Scientist: The target is the SUI1 domain of translation machinery-associated protein 22 from Scheffersomyces stipitis.

Target sequence: VLIKRIERNRRKHIISISGLEVFNIDMKKLAKTFASKFATGASVTKTADKKEEILVQGDVSDEAKEYIEKLL

Starting nanobody, numbered sequentially along the chain: QVQLQESGGGLVQPGGSLRLSCAASGFSYEIIYTSWVRQAPGEGREWVSSISVDDGYAYYDDSVKGRFTIARDNVKNTLYLLMDSLKSDDTAVYYCTTYVRDYRTGRKYNVWGQGTQVTVSS

In silico complex, binder last:
Amino acid sequence: VLIKRIERNRRKHIISISGLEVFNIDMKKLAKTFASKFATGASVTKTADKKEEILVQGDVSDEAKEYIEKLL
Amino acid sequence: QVQLQESGGGLVQPGGSLRLSCAASGFSYEIIYTSWVRQAPGEGREWVSSISVDDGYAYYDDSVKGRFTIARDNVKNTLYLLMDSLKSDDTAVYYCTTYVRDYRTGRKYNVWGQGTQVTVSS
């Protein structure tokens, strides 16, 4: 599982979460959970290599990591 | 500790408008972003919109884009949601939330208000 911070606009950060496919996790449900838990935008997108990632707006990488670790 | 108070909810006809407000009070925190989240009866919480405090960047769920406008008055510490073209699907309790950094502990967390009811019915 890889969690990356992506600087969108020098001051804005988006968190990219990838590598979850091997755990058979419903990516859309998880994105909805992050949106409600962190009260921010979260969506599933496809990368250039046809893998899925969850994009979460805001600097919440530590909080997202904690939640994913509890799922595993 | 941050305290949040929502107001402005009510009953409105489809196609109508409402303006929600959320006043924030308290000390020893930095507001990072602030948001509206709604919950319809029997449903989970659904994120609606957020605004970043440092640069005013606003973002919206697709279901409300073009109809809702989020704004913040930094002097009054008040968050607004201007809701236009309301539909029955918008009926929900609307919660104000604020993501803060507590200066005393360095912890980051969301604080939630108690909610205000919006009902869209003919």

All structures and binding outcomes here are computed predictions, with no assay behind them.

What does S to D at position 52 of the binder do?

Colleague: It is predicted to be harmless, but brings no gain, so the starting design remains the parent sequence. The serine has no stable partner, and the aspartate only grazes target K12. Binder D54 gains a salt bridge to target R11, with no apparent net benefit.

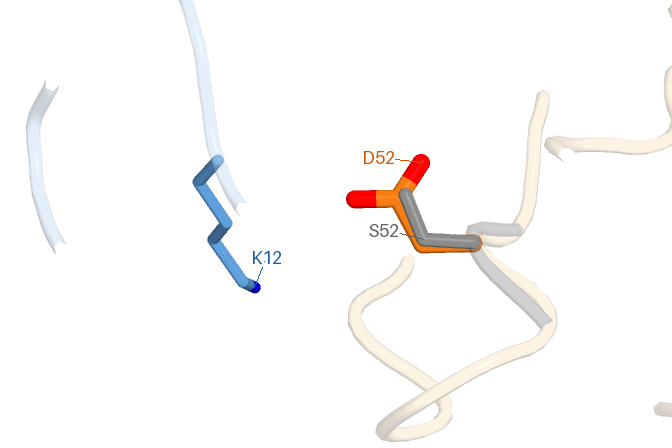
S to D at position 52, with the old side chain in gray, the new one in orange and target K12 in blue. The close-ups each come from a single predicted structure, whose polar contacts are dashed; the text counts only contacts that most of the models share.

Scientist: What about T to M at position 97 with K to R at position 108?

Colleague: The predicted effect is negative. In the parent sequence, binder T97 rests against target A39, and binder K108 forms a salt bridge with target D59. The mutant cannot be placed reliably on the target. Methionine may be too bulky, but neither edit is isolated.

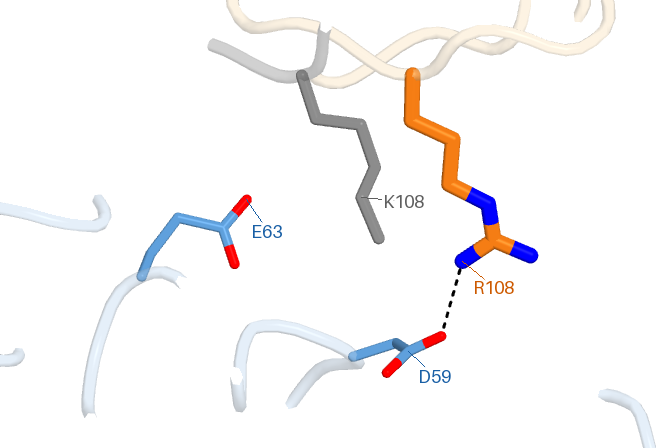
K to R at position 108, with target D59 and E63.

Scientist: And Y to S at position 33 with Y to F at position 59?

Colleague: That pair is predicted to be harmful. Binder Y33 hydrogen-bonds to the backbone of target F38 and lies against T40. Binder Y59 hydrogen-bonds to target T40 and contacts G41 and Q57. The mutant's placement is uncertain, so I can only infer that losing one ring, the other's hydroxyl, or both is costly.

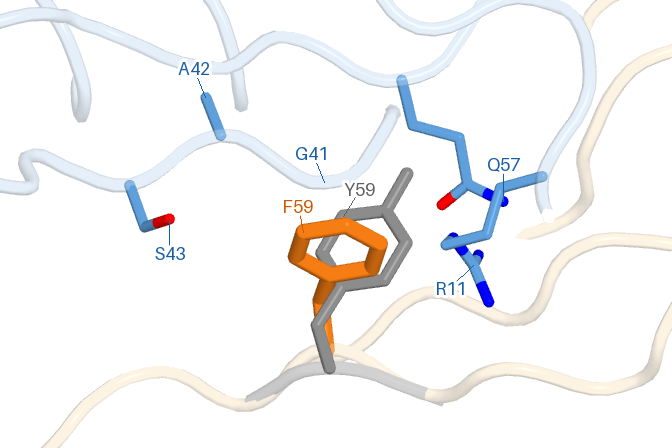
Y to F at position 59, with the old binder overlaid on the new pose near target R11, G41 and Q57.

Scientist: Suppose we take Y to R at position 33 and Y to Q at position 57.

Colleague: This is predicted to be harmful too. It removes the binder rings that meet target T40 and K12, respectively, and no dependable binding arrangement emerges. Flexible polar side chains may substitute poorly for those flat surfaces.

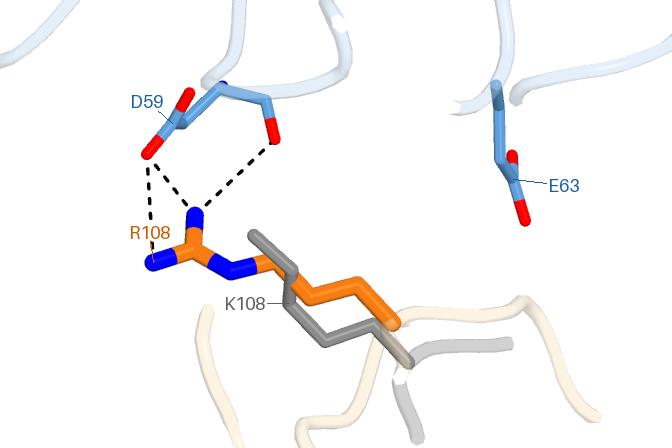
K to R at position 108, with target D59 and E63.

Scientist: Before taking that pair further, what about S to E at position 52 with K to R at position 108, the mutant that precedes it?

Colleague: The predicted effect is neutral, and the parent sequence stays. Binder E52 brushes target R11 and K12, where serine has no steady contact. Binder R108 keeps the salt bridge to target D59 and adds packing and a backbone hydrogen bond, while binder D54 pairs with target K12. Extra contacts need not improve a design.

Scientist: Returning to Y to R at position 33 with Y to Q at position 57, can the edits be told apart?

Colleague: No, the negative prediction belongs to the pair, and neither edit is kept.

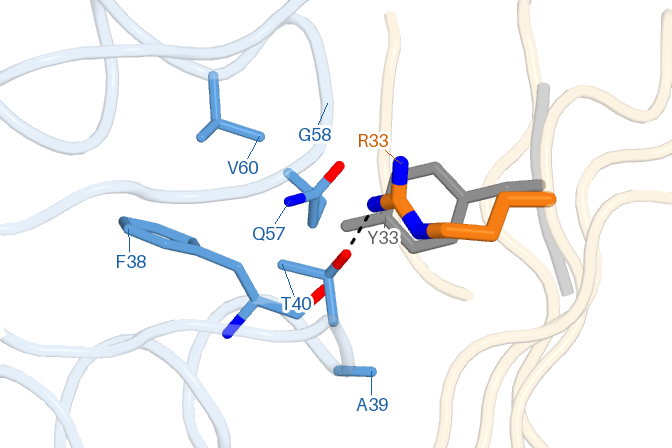
Y to R at position 33, with target F38, T40 and G58.

Scientist: How does Y to L at position 33 fare with Y to A at position 59?

Colleague: The predicted effect is negative, and the mutant's position on the target is unresolved. Neither new side chain can reproduce the tyrosines' hydrogen bonds to target F38 and T40, and alanine offers little packing surface, which may explain it.

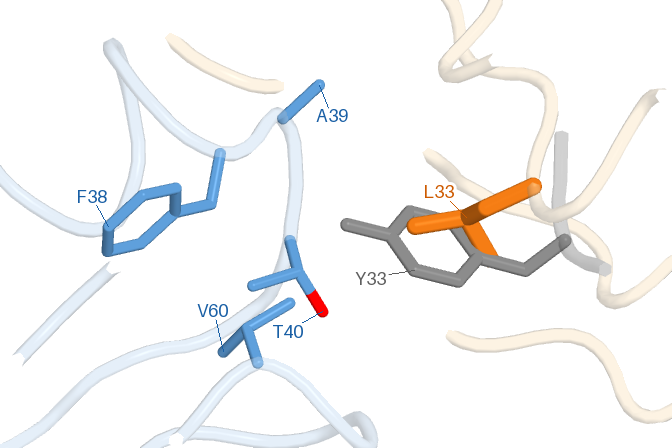
Y to L at position 33, with target F38, A39, T40 and V60.

Scientist: What about Y to Q at position 57 with Y to H at position 59?

Colleague: Together they are predicted to be harmful. There is no trustworthy placement to inspect, but glutamine may cover target K12 less well, and the shorter histidine may miss target T40. The starting design is still the parent sequence.

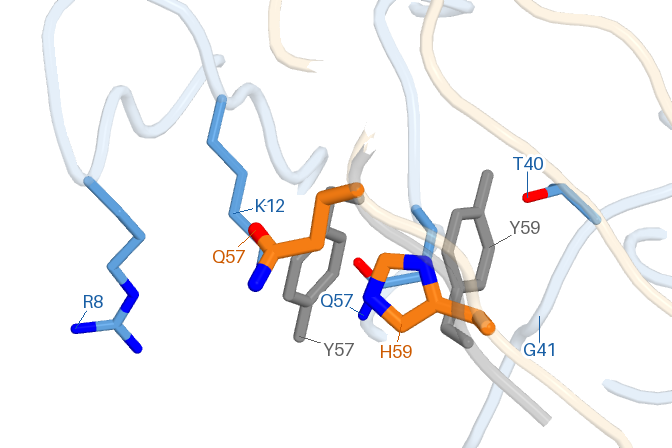
Y to H at position 59 and Y to Q at position 57, with target K12, T40, G41 and Q57.

Scientist: And S to Y at position 52 with K to R at position 108?

Colleague: The predicted effect is slightly positive, and this mutant becomes the parent sequence. Unlike serine, binder Y52 lightly reaches target H13, Q57, G58 and D59. Binder R108 hydrogen-bonds to the backbone of target D59, and its salt bridge moves to E63. Binder D54 also pairs with target R11. The same arginine with glutamate at position 52 is neutral, which suggests tyrosine makes the difference.

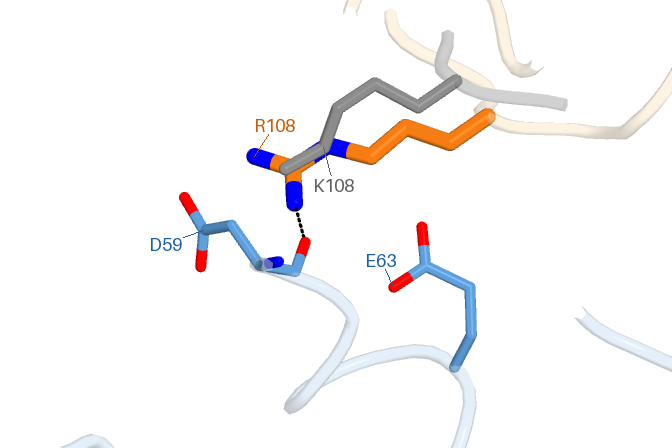
K to R at position 108, with target D59 and E63.

Scientist: From there, what do Y to L at position 59 and R to Y at position 108 do?

Colleague: They are predicted to be harmful. Binder L59 still meets target Q57 but cannot hydrogen-bond to T40. Binder Y108 has no lasting contact, giving up arginine's links to target D59 and E63. Binder S35 and S50 also lose contacts with target A39. These losses apparently outweigh new contacts at target R11.

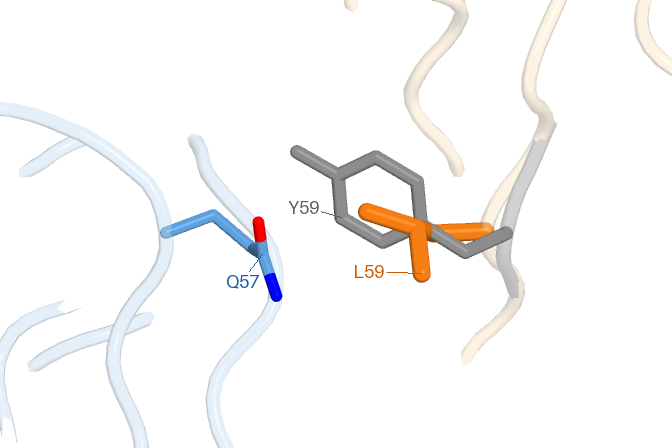
Y to L at position 59, with the old binder overlaid on the new pose near target Q57.

Scientist: What about I to Y at position 31 with I to E at position 32?

Colleague: The predicted effect is strongly positive, and both edits join the parent sequence. Neither isoleucine holds the target. Binder E32 now lies against target R11, G58 and D59, and hydrogen-bonds to the H13 side chain and the backbones of H13 and D59. Binder Y31 only skims target R11, while binder Y52 gains a bond to the backbone of target H13. A carboxylate is a good hydrogen-bond acceptor, so it plausibly suits this polar site, though the credit belongs to the pair.

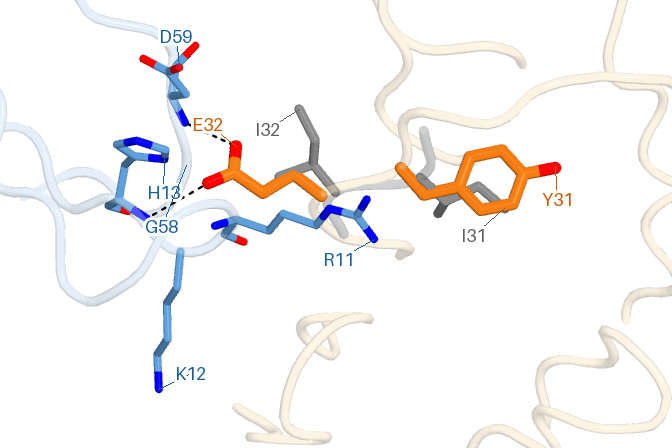
I to E at position 32 and I to Y at position 31, with the old binder overlaid on the new pose near target R11, H13, G58 and D59.

Scientist: How about Y to V at position 29 with Y to L at position 52?

Colleague: That is predicted to be very harmful. Binder position 29 has no steady contact either way. In the parent sequence, binder Y52 now rests on target K12 and Q57, and hydrogen-bonds to Q57 and the backbones of H13 and G58. Leucine keeps only the target K12 contact, and binder E32 loses part of its hold. The tyrosine's polar contacts probably matter, although position 29 could affect loop shape.

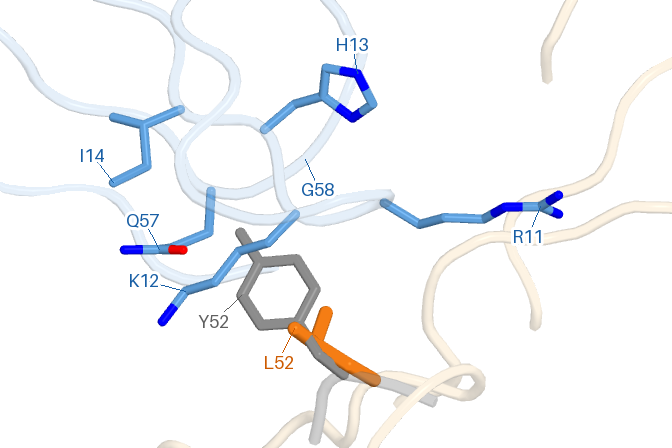
Y to L at position 52, with target K12, H13, Q57 and G58.

Scientist: And Y to S at position 52 with R to K at position 108?

Colleague: The predicted effect is strongly negative. Binder S52 merely brushes target K12, and binder E32 loses contact with target G58 and D59. Binder K108 retains the salt bridge to target D59, so losing tyrosine is the likelier cause. Reversing a once slight gain is now very costly, suggesting that binder Y52 and E32 support each other.

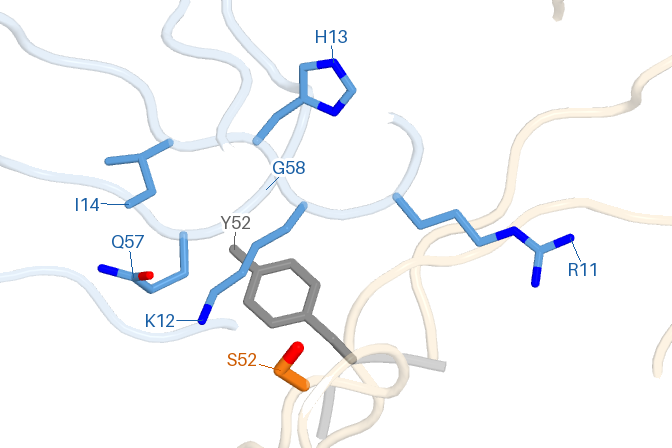
Y to S at position 52, with target K12, H13, Q57 and G58.

Scientist: What happens with Y to P at position 31 and E to L at position 32?

Colleague: This mutant's edits are predicted to be very harmful. Neither new residue engages the target steadily. Leucine's side chain cannot replace glutamate's hydrogen bonds to target H13 and D59, and proline, besides losing the light touch on target R11, may distort the CDR1 loop.

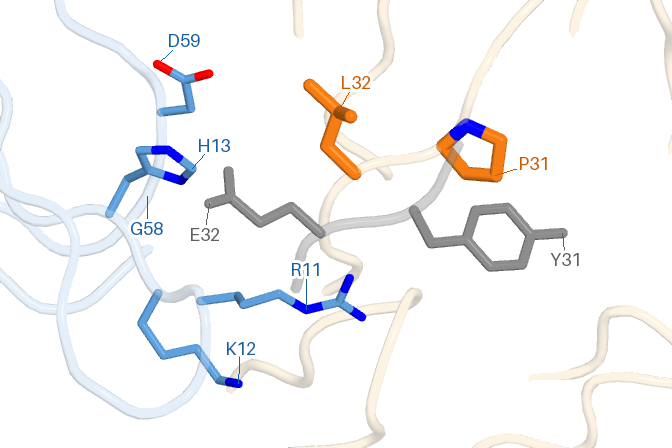
E to L at position 32 and Y to P at position 31, with target R11, H13, G58 and D59.

Scientist: What about S to G at position 28?

Colleague: It is predicted to be helpful and joins the parent sequence. Neither residue has a stable target contact, and although binder T97 regains its contact with target A39, the contacts do not really explain the gain. Glycine's backbone freedom may let CDR1 settle more comfortably.

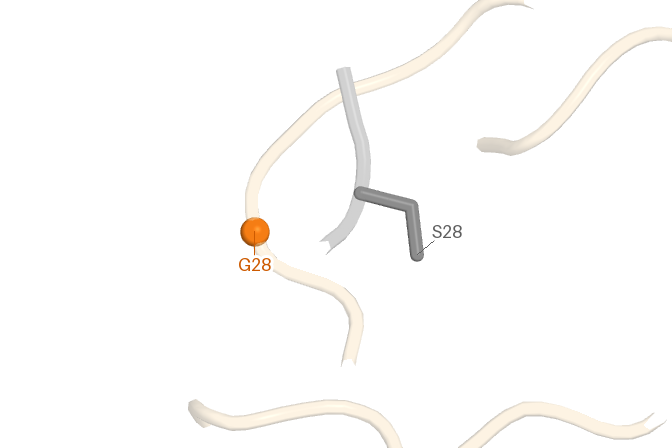
S to G at position 28, with no target residue near enough to draw.

Scientist: And E to D at position 32 with R to Y at position 108?

Colleague: The predicted effect is negative. Binder D32 keeps glutamate's hydrogen bonds but no longer nestles against target G58 and D59, perhaps because it is shorter. Binder Y108 contacts target D59 and E63 but cannot form arginine's salt bridge. The bridge from binder E30 to target R11 also disappears. Either edit could be responsible.

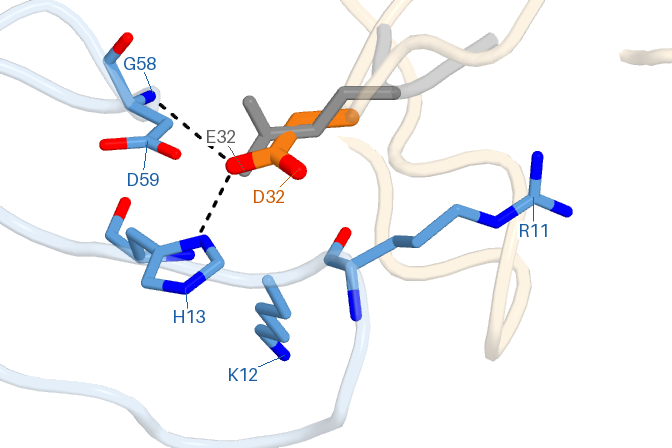
E to D at position 32, with target R11, H13, G58 and D59.

Scientist: How do E to L at position 30 and D to E at position 55 fare?

Colleague: They are predicted to be harmful. Binder L30 loses glutamate's packing and salt bridge with target R11. Binder E55 preserves aspartate's hydrogen bond to target N9 and bridge to K12, and adds packing against both. That points to the lost charge at position 30, without isolating it.

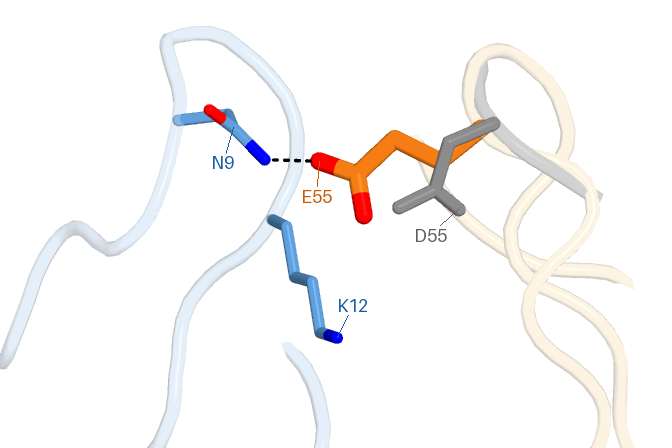
D to E at position 55, with target N9 and K12.

Scientist: What about E to N at position 32 with D to Q at position 54?

Colleague: The predicted effect is negative. Binder N32 still makes hydrogen bonds but loses the one to the backbone of target H13. Binder Q54 touches target R11 without aspartate's salt bridge, and binder E30 loses its bridge too. Neutral amides probably suit this positively charged patch less well than acids.

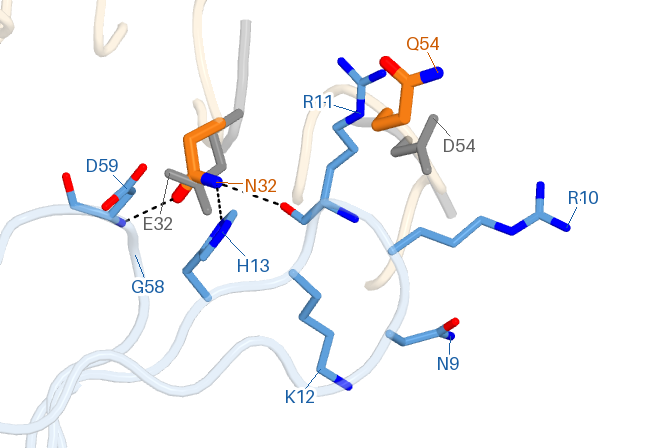
E to N at position 32 and D to Q at position 54, with target R11, K12, H13 and D59.

Scientist: Which design is best overall?

Colleague: The one carrying S to G at position 28, I to Y at position 31, I to E at position 32, S to Y at position 52 and K to R at position 108. It is predicted to be far better than the start, and its interface is modelled with confidence.

Final sequence: QVQLQESGGGLVQPGGSLRLSCAASGFGYEYEYTSWVRQAPGEGREWVSSIYVDDGYAYYDDSVKGRFTIARDNVKNTLYLLMDSLKSDDTAVYYCTTYVRDYRTGRRYNVWGQGTQVTVSS

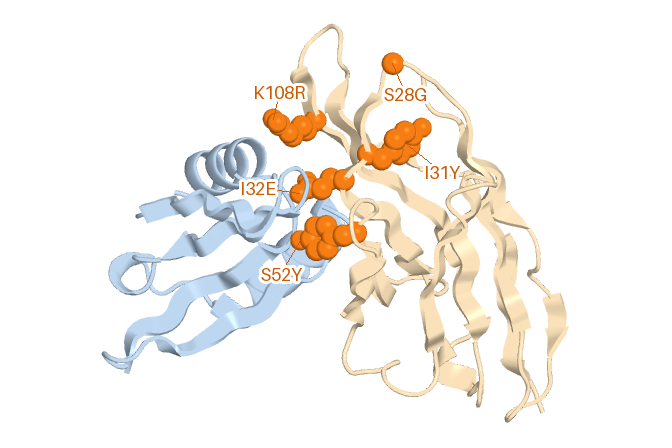
The final complex, with the target pale blue, the binder pale orange and side chains that differ from the start as orange spheres.

Scientist: So what does this target want from a binder?

Colleague: The predictions favor glutamate at binder position 32 and tyrosine at 52, both reaching in to hydrogen-bond around target H13 and Q57 to D59. They also favor acids at binder positions 30, 54 and 55, facing target R11 and K12, and glycine at binder position 28.

The favored designs keep binder Y33 and Y59 against the target's F38 to G41 stretch, and binder Y57 against target K12. Binder S35, V37, W47, S50, T97 and W112 surround target A39, though most of these are untested. At binder position 108, either lysine or arginine can pair with target D59.

The predictions argue against replacing the interface tyrosines at 33, 52, 57 and 59, shortening binder E32, neutralizing the acids near target R11, or putting tyrosine at binder position 108. Those warnings come from paired edits, so each position's share remains an inference.